# Mutations in a minibinder against a Fur family regulator

The target was a Fur family transcriptional regulator from Lachnospiraceae.

Target sequence: MEMIISFKSCEVIYMCQEERFQEVLNQLKKAGYRITEQRKLLLHIILNNEYSSCKEIYYAAKKQDDKVGIATVYRTVQLLEDMELIHKEMVVRI

Starting binder: PSIIELAEELLFPAFEEGYLEIIKQTAKNTYKLFKKQGYSKKDLKELRKYLDNVIKEFIEAEEN

Backbone model:
Amino acid sequence: MEMIISFKSCEVIYMCQEERFQEVLNQLKKAGYRITEQRKLLLHIILNNEYSSCKEIYYAAKKQDDKVGIATVYRTVQLLEDMELIHKEMVVRI
Amino acid sequence: PSIIELAEELLFPAFEEGYLEIIKQTAKNTYKLFKKQGYSKKDLKELRKYLDNVIKEFIEAEEN
Repeated sequence: MEMIISFKSCEVIYMCQEERFQEVLNQLKKAGYRITEQRKLLLHIILNNEYSSCKEIYYAAKKQDDKVGIATVYRTVQLLEDMELIHKEMVVRI
Repeated sequence: PSIIELAEELLFPAFEEGYLEIIKQTAKNTYKLFKKQGYSKKDLKELRKYLDNVIKEFIEAEEN
């Protein structure tokens, strides 16, 4: 079993991927968070990889930017969960 | 797999919890486990450096 990331169904699920990305960016900006290039990279990866674990997100991000730190990944996921844009689920994978 | 890759597999559940004290304790336990399993001094030094850096990263991220 592992924890995976899932989108909150009533908020961004009805948008295309680019619209979801821009909407999430706007909500982060309105909440006062800095929008760094690493945060944008992680958002793209997270929003394009529903049902991925934080581990999978981290490895995908490292392939594109070797300087991505593991804490950045987990804090970004936690930030999105705190804003109720995603939630974590426990699942069994085959 | 490297000692770092094996350690990461043990650490990922603590990263999911997100509490710094859990991450610190898991890192301490991971180091003790690998030392007990007889990993070389070179591997244990590499592991210690990695664990210290990870803890530092989480401390710095908490201050955002």

All structures and changes in binding described here were computed, and none was measured.

## Helix 3 against the target's A71–R75 stretch

Swapped into the starting binder, F58Y greatly boosted predicted binding. F58, on helix 3, had rested against the target's A71 and Y74. The tyrosine kept A71 but traded Y74 for R75, to which its backbone also formed a hydrogen bond. Polar contacts shifted elsewhere too: binder E9 gained a hydrogen bond to target Y59, for example, while binder E16 lost its salt bridge to target K88. The new hydroxyl had no evident partner, so the gain may have reflected a resettling of the whole interface. F58Y was carried forward.

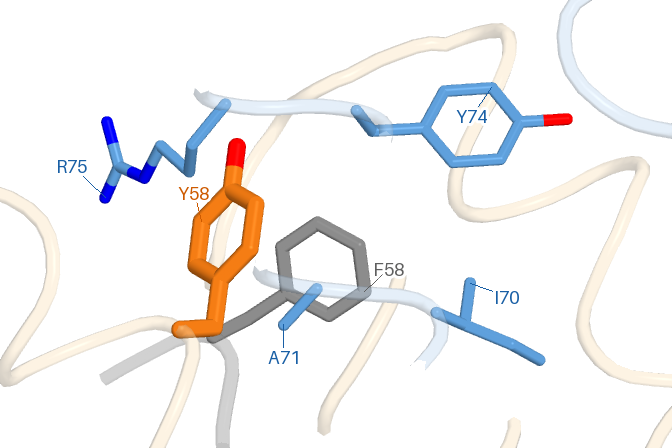
F58Y is shown with the old side chain in gray, the new one in orange, and target residues I70, A71, Y74 and R75 in blue. Only one of the repeated predictions is pictured each time, with dashes for its possible hydrogen bonds; the text follows the consensus of the predictions, so the two can differ.

## Helix 1 against the target's Y74 and its neighbors

In the predictions, F12Q appeared to compromise binding severely. From helix 1, the phenylalanine had lain across the target's K55, Y58, Y59, I70 and Y74. Glutamine still reached K55, I70 and Y74, and even formed a hydrogen bond to Y74, but it let go of Y58 and Y59. A polar amide was probably a poor exchange for a ring on this largely aromatic surface, and F12 stayed.

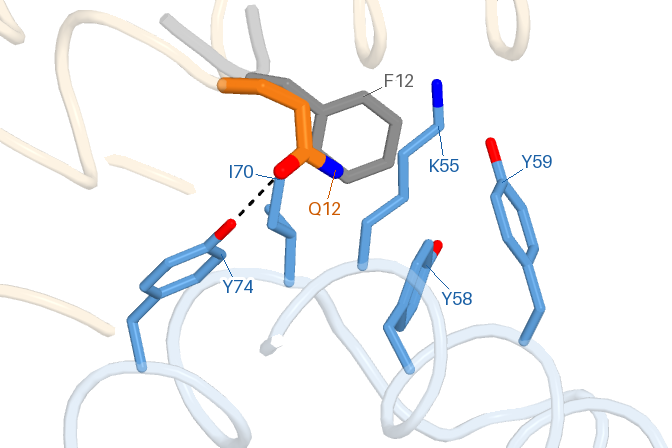
The binder's F12Q mutation is shown among target residues K55, Y58, Y59, I70 and Y74.

The F15L mutant was predicted to bind more tightly than the best design so far. One turn along from position 12, leucine kept the phenylalanine's contacts with target I70 and Y74 and gave up A71. Binder E16 regained its salt bridge to target K88 while losing a hydrogen bond to Y74, and binder E57 picked up target G69 and a hydrogen bond to the backbone of A71. The smaller hydrophobic side chain may have let both helices settle more comfortably. F15L joined F58Y in the design.

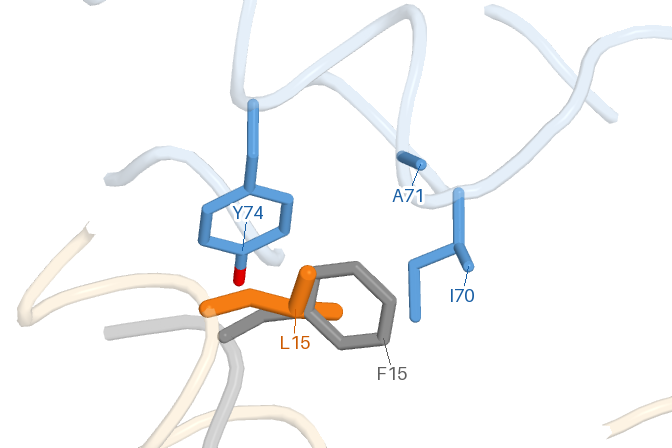
F15L is shown beside the target's I70, A71 and Y74.

Introduced into the best design so far, F12V impaired modelled binding. Of the target patch that the ring had covered, valine reached only Y74. The links from binder E9 to target Y59 and from binder E16 to target K88 also disappeared, although new hydrogen bonds formed toward the binder's C-terminus. Valine cost less than glutamine had on the previous background despite touching less, which suggested that nonpolar character mattered here as well as size. F12 was again retained.

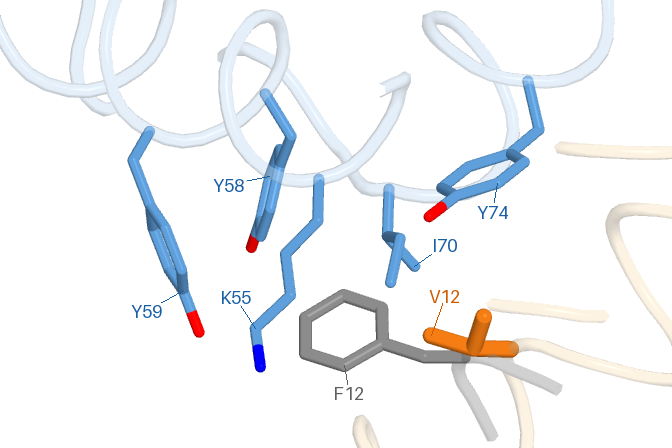
F12V is shown with the target's K55, Y58, Y59, I70 and Y74.

According to the calculations, E16V weakened binding sharply. The glutamate, also on helix 1, had lain along the target's M3 and Y74 and ended in a salt bridge with K88. The valine mutant could not be placed reliably on the target, so there were no trustworthy new contacts to explain the result. Lost charge, shorter reach and the low helix propensity of a β-branched residue were all plausible causes.

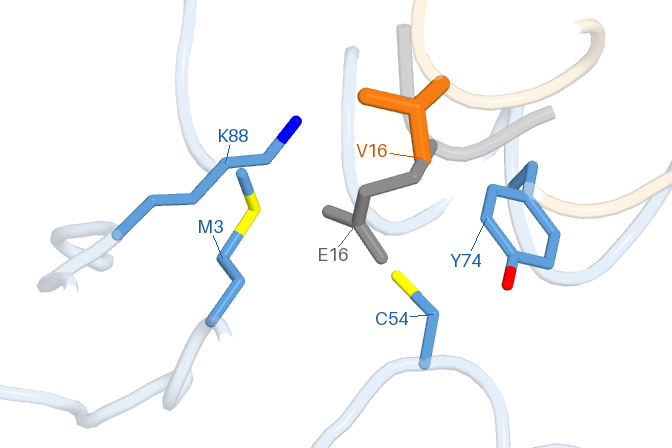
E16V is shown with target residues M3, C54, Y74 and K88.

The E16S mutant was expected to bind far less tightly than the best design so far. Serine only grazed the target's Y74, leaving M3 and K88 without their partner at this position. Since serine is not β-branched, branching alone could not account for both results. The simpler reading was that both replacements were too short and lacked the negative charge. E16 stayed in place.

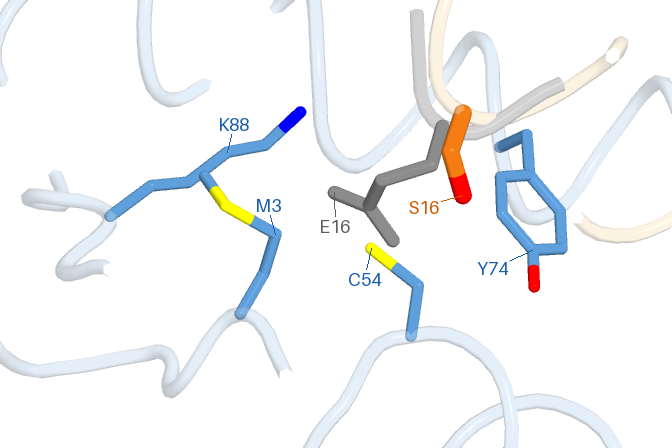
E16S is shown near the target's M3, C54, Y74 and K88.

## The C-terminal loop and the end of helix 3

Placed in the best design so far, E62W strengthened predicted binding. In the loop after helix 3, the glutamate had touched only the target's R75. Tryptophan lay instead among target L28, Y33, I35, R39, T76 and L79 and formed a hydrogen bond to T76. The binder's backbone also gained hydrogen bonds, from G18 to target Q78 and from Y58 and A61 to target R75. An indole, with its broad nonpolar face and a donor NH, seemed well suited to this mostly hydrophobic pocket. E62W was carried forward with F58Y and F15L.

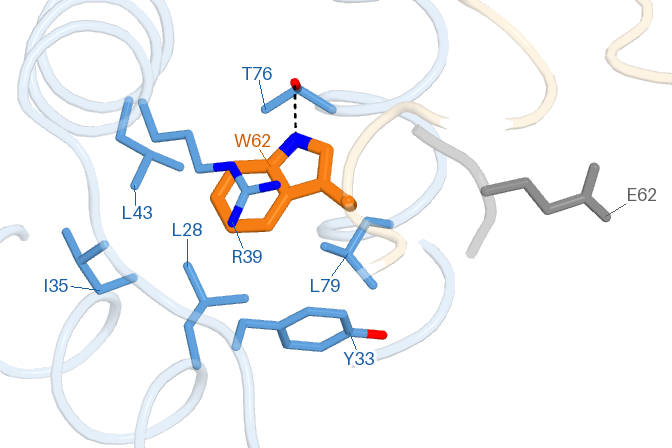
E62W is shown with the old binder laid onto the new pose, among target residues L28, Y33, I35, R39, L43, T76 and L79.

I59D appeared neutral in the predictions. This helix 3 isoleucine had engaged the target only through a backbone hydrogen bond to R75, and aspartate made no persistent contact. Some hydrogen bonds elsewhere were lost, while binder Y58 picked up target Y74 and binder A61 reached target R39 and T72. These shifts may have cancelled out, and the side chain itself seemed to matter little. The mutation was not kept.

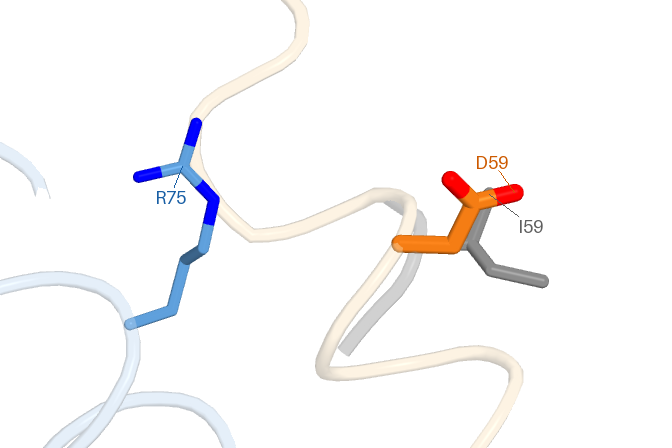
I59D is shown next to the target's R75.

The binder's Y58W mutant was computed to bind about as tightly as the best design so far. Tryptophan preserved the packing against target A71 and R75 and the backbone hydrogen bond to R75. It replaced the tyrosine's hydrogen bond to target Q78 with packing against Q78 and Y74. There was apparently room for a larger ring but no net reward for it, so tyrosine remained.

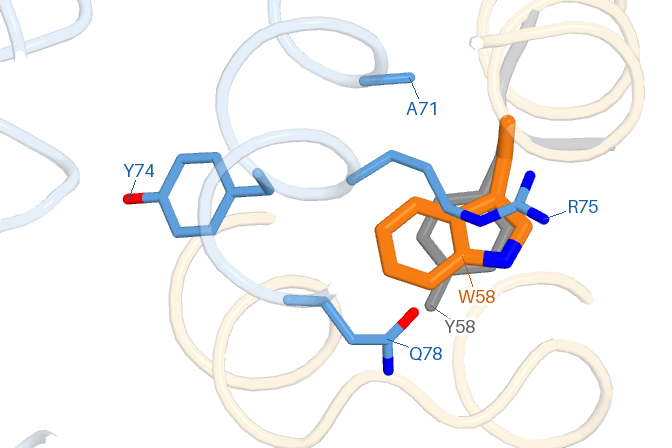
The binder's Y58W mutation is shown against target residues A71, Y74, R75 and Q78.

## Both helices around the target's I70–Q78 face

Swapped into the best design so far, E16L reduced predicted binding. Leucine touched the target's M3, Y74 and K88 but could not form the salt bridge, and the backbone hydrogen bond from binder G18 to target Q78 was lost too. The penalty was milder than those for valine and serine, though these had been tested before W62 was present. Together, the mutants suggested that a longer side chain supplied useful packing and that the carboxylate added something more. E16 was retained.

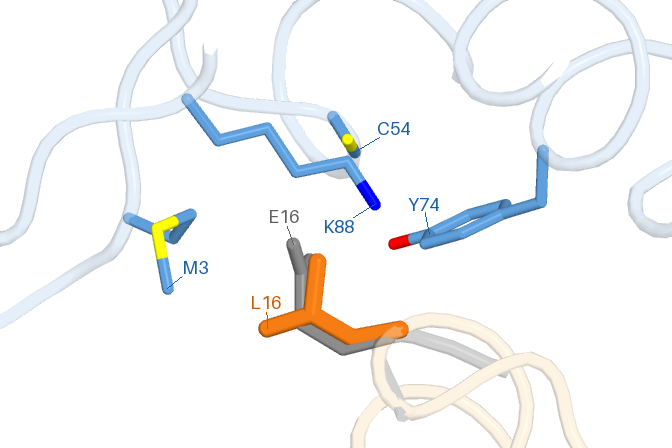
E16L is shown alongside target residues M3, C54, Y74 and K88.

By the calculations, L15M left binding essentially unchanged. Methionine covered the target's I70 and Y74 as leucine had, and extended to A71. Meanwhile, binder E8 slipped off target I70 and binder E57 lost its hydrogen bond to the backbone of target A71. Either aliphatic side chain seemed adequate for this hydrophobic spot, and leucine stayed.

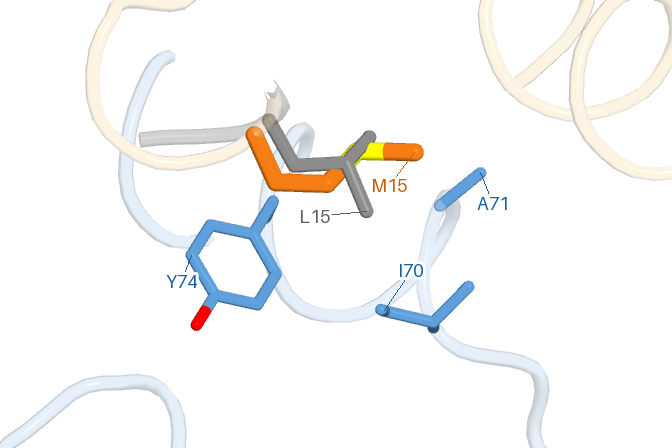
L15M is shown with the target's I70, A71 and Y74.

The binder's Y58F mutant, which restored the starting residue, was predicted to bind about as tightly as the best design so far. Phenylalanine lost the hydrogen bond to target Q78 but kept the packing on A71 and R75 and the backbone hydrogen bond to R75. Binder L15 also gained contact with target A71.

The contacts did not fully explain why reversing a large gain now cost so little. Perhaps, with L15 and W62 present, the ring sat against target R75 with or without its hydroxyl. Tyrosine was left in place.

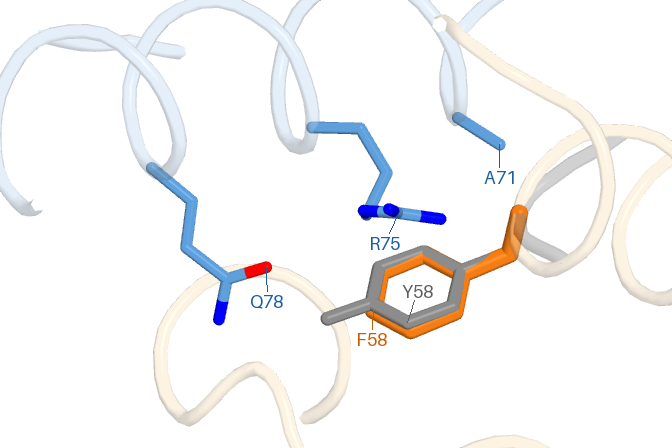
The binder's Y58F mutation is shown beside target residues A71, R75 and Q78.

## The loop against the target's Y33, T76 and L79

In the models, W62Y appeared to compromise binding. Tyrosine held on to the target's Y33, R39, T76 and L79, including the hydrogen bond to T76, but fell short of L28 and I35. Because the hydrogen bond survived, the loss most likely came from the smaller ring covering less of the hydrophobic pocket. The mutation was set aside.

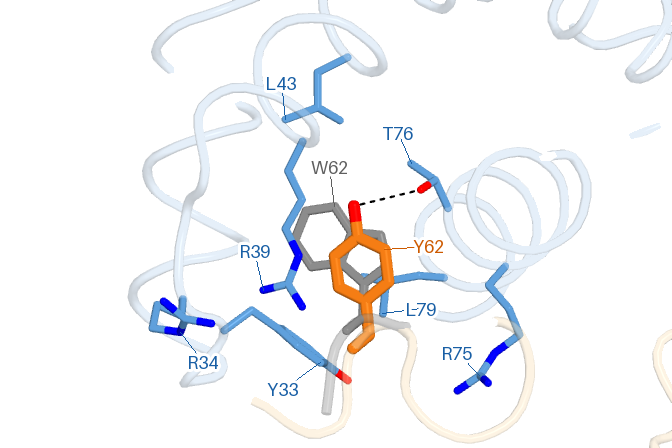
W62Y is shown among target residues Y33, R34, R39, L43, R75, T76 and L79.

The W62V mutant had a lower predicted affinity than the best design so far. Valine left the pocket altogether and touched only target R75, as the original glutamate had. The backbone hydrogen bonds from binder G18, Y58 and A61 that had arrived with tryptophan also vanished. This supported the idea that the indole both filled the pocket and steadied the binder's pose, and W62 was kept.

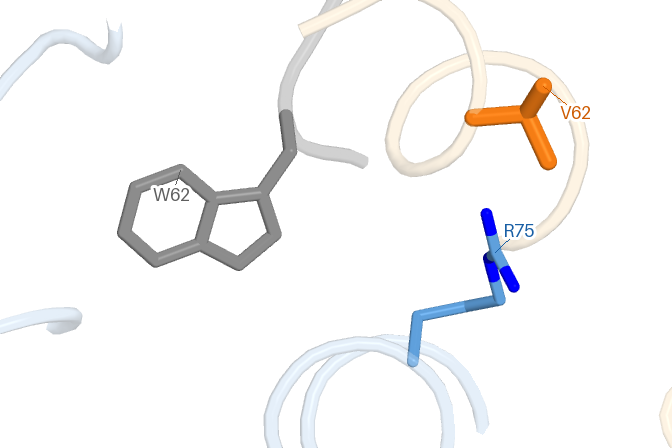
W62V is shown near the target's R75, with the old binder laid onto the new pose.

## Glutamates facing the target's K55 and T72

Introduced into the best design so far, E9R made no appreciable difference to computed binding. On helix 1, the glutamate had formed a salt bridge with target K55 and a hydrogen bond with target Y59. Arginine found no lasting partner, and binder G18 lost its hydrogen bond to target Q78. The contacts did not explain this tolerance, although polar pairs exposed to water often contribute little. E9 stayed.

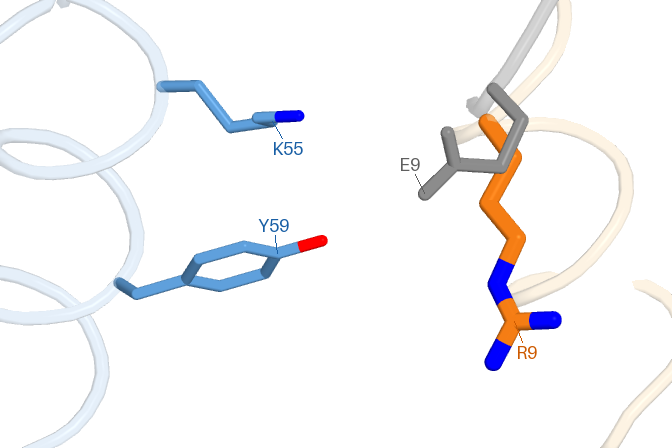
E9R is shown with the target's K55 and Y59.

The predictions indicated that E57K weakened binding. From helix 3, the glutamate had nestled against target G69, A71 and T72, with hydrogen bonds to T72 and the backbone of A71. Lysine merely brushed A71 and T72, and binder A61 lost its backbone hydrogen bond to target R75. A71 and T72 lay at the start of a target helix, where free backbone NH groups and the helix dipole generally favor a carboxylate, and this probably made lysine a poor fit. E57 was retained.

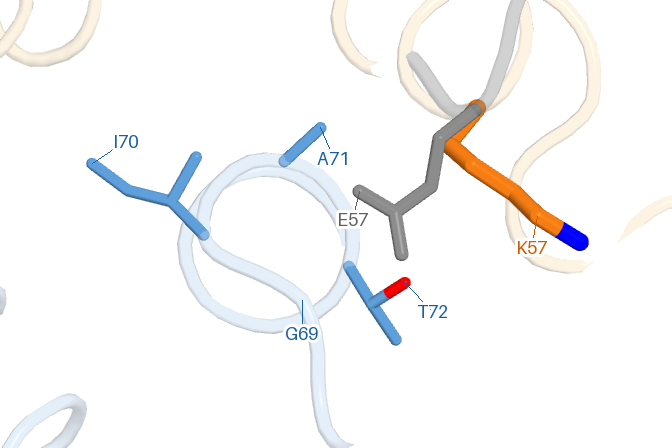
E57K is shown beside target residues G69, I70, A71 and T72.

## The interface as a whole

The best design overall carried F15L, F58Y and E62W. It was predicted to bind far better than the starting binder, and its interface was modelled with confidence.

Final binder: PSIIELAEELLFPALEEGYLEIIKQTAKNTYKLFKKQGYSKKDLKELRKYLDNVIKEYIEAWEN

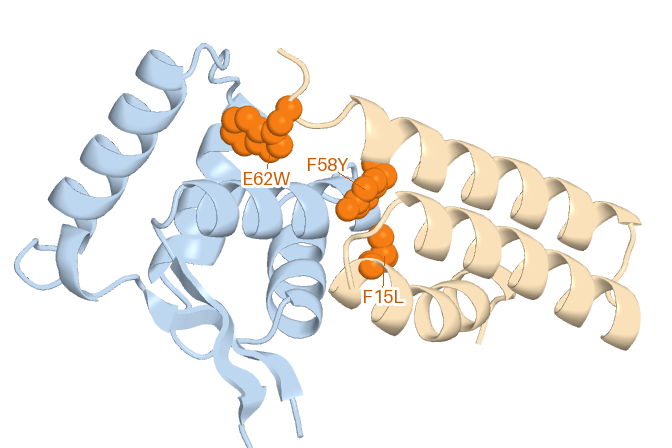
The whole final complex is shown with the target in pale blue, the binder in pale orange, and the side chains that differ from the start as orange spheres.

The predictions favored a binder with aromatic anchors at positions 12 and 62: phenylalanine across the target's Y58, Y59, I70 and Y74, and tryptophan reaching the target's L28 and I35 while hydrogen bonding to T76. They also favored glutamate at binder position 16, paired with target K88, and at position 57, against the start of the target helix bearing A71 and T72.

Binder position 15 did best with leucine or methionine. At position 58, tyrosine was strongly preferred in the starting design, but phenylalanine and tryptophan served about equally well once L15 and W62 were present. Positions 9 and 59 each tolerated the one drastic substitution tried.

For predicted affinity, the changes to avoid were a small or polar residue at binder position 12, a return to phenylalanine at 15, an uncharged and especially a short residue at 16, a positive charge at 57, and a side chain smaller than tryptophan at 62.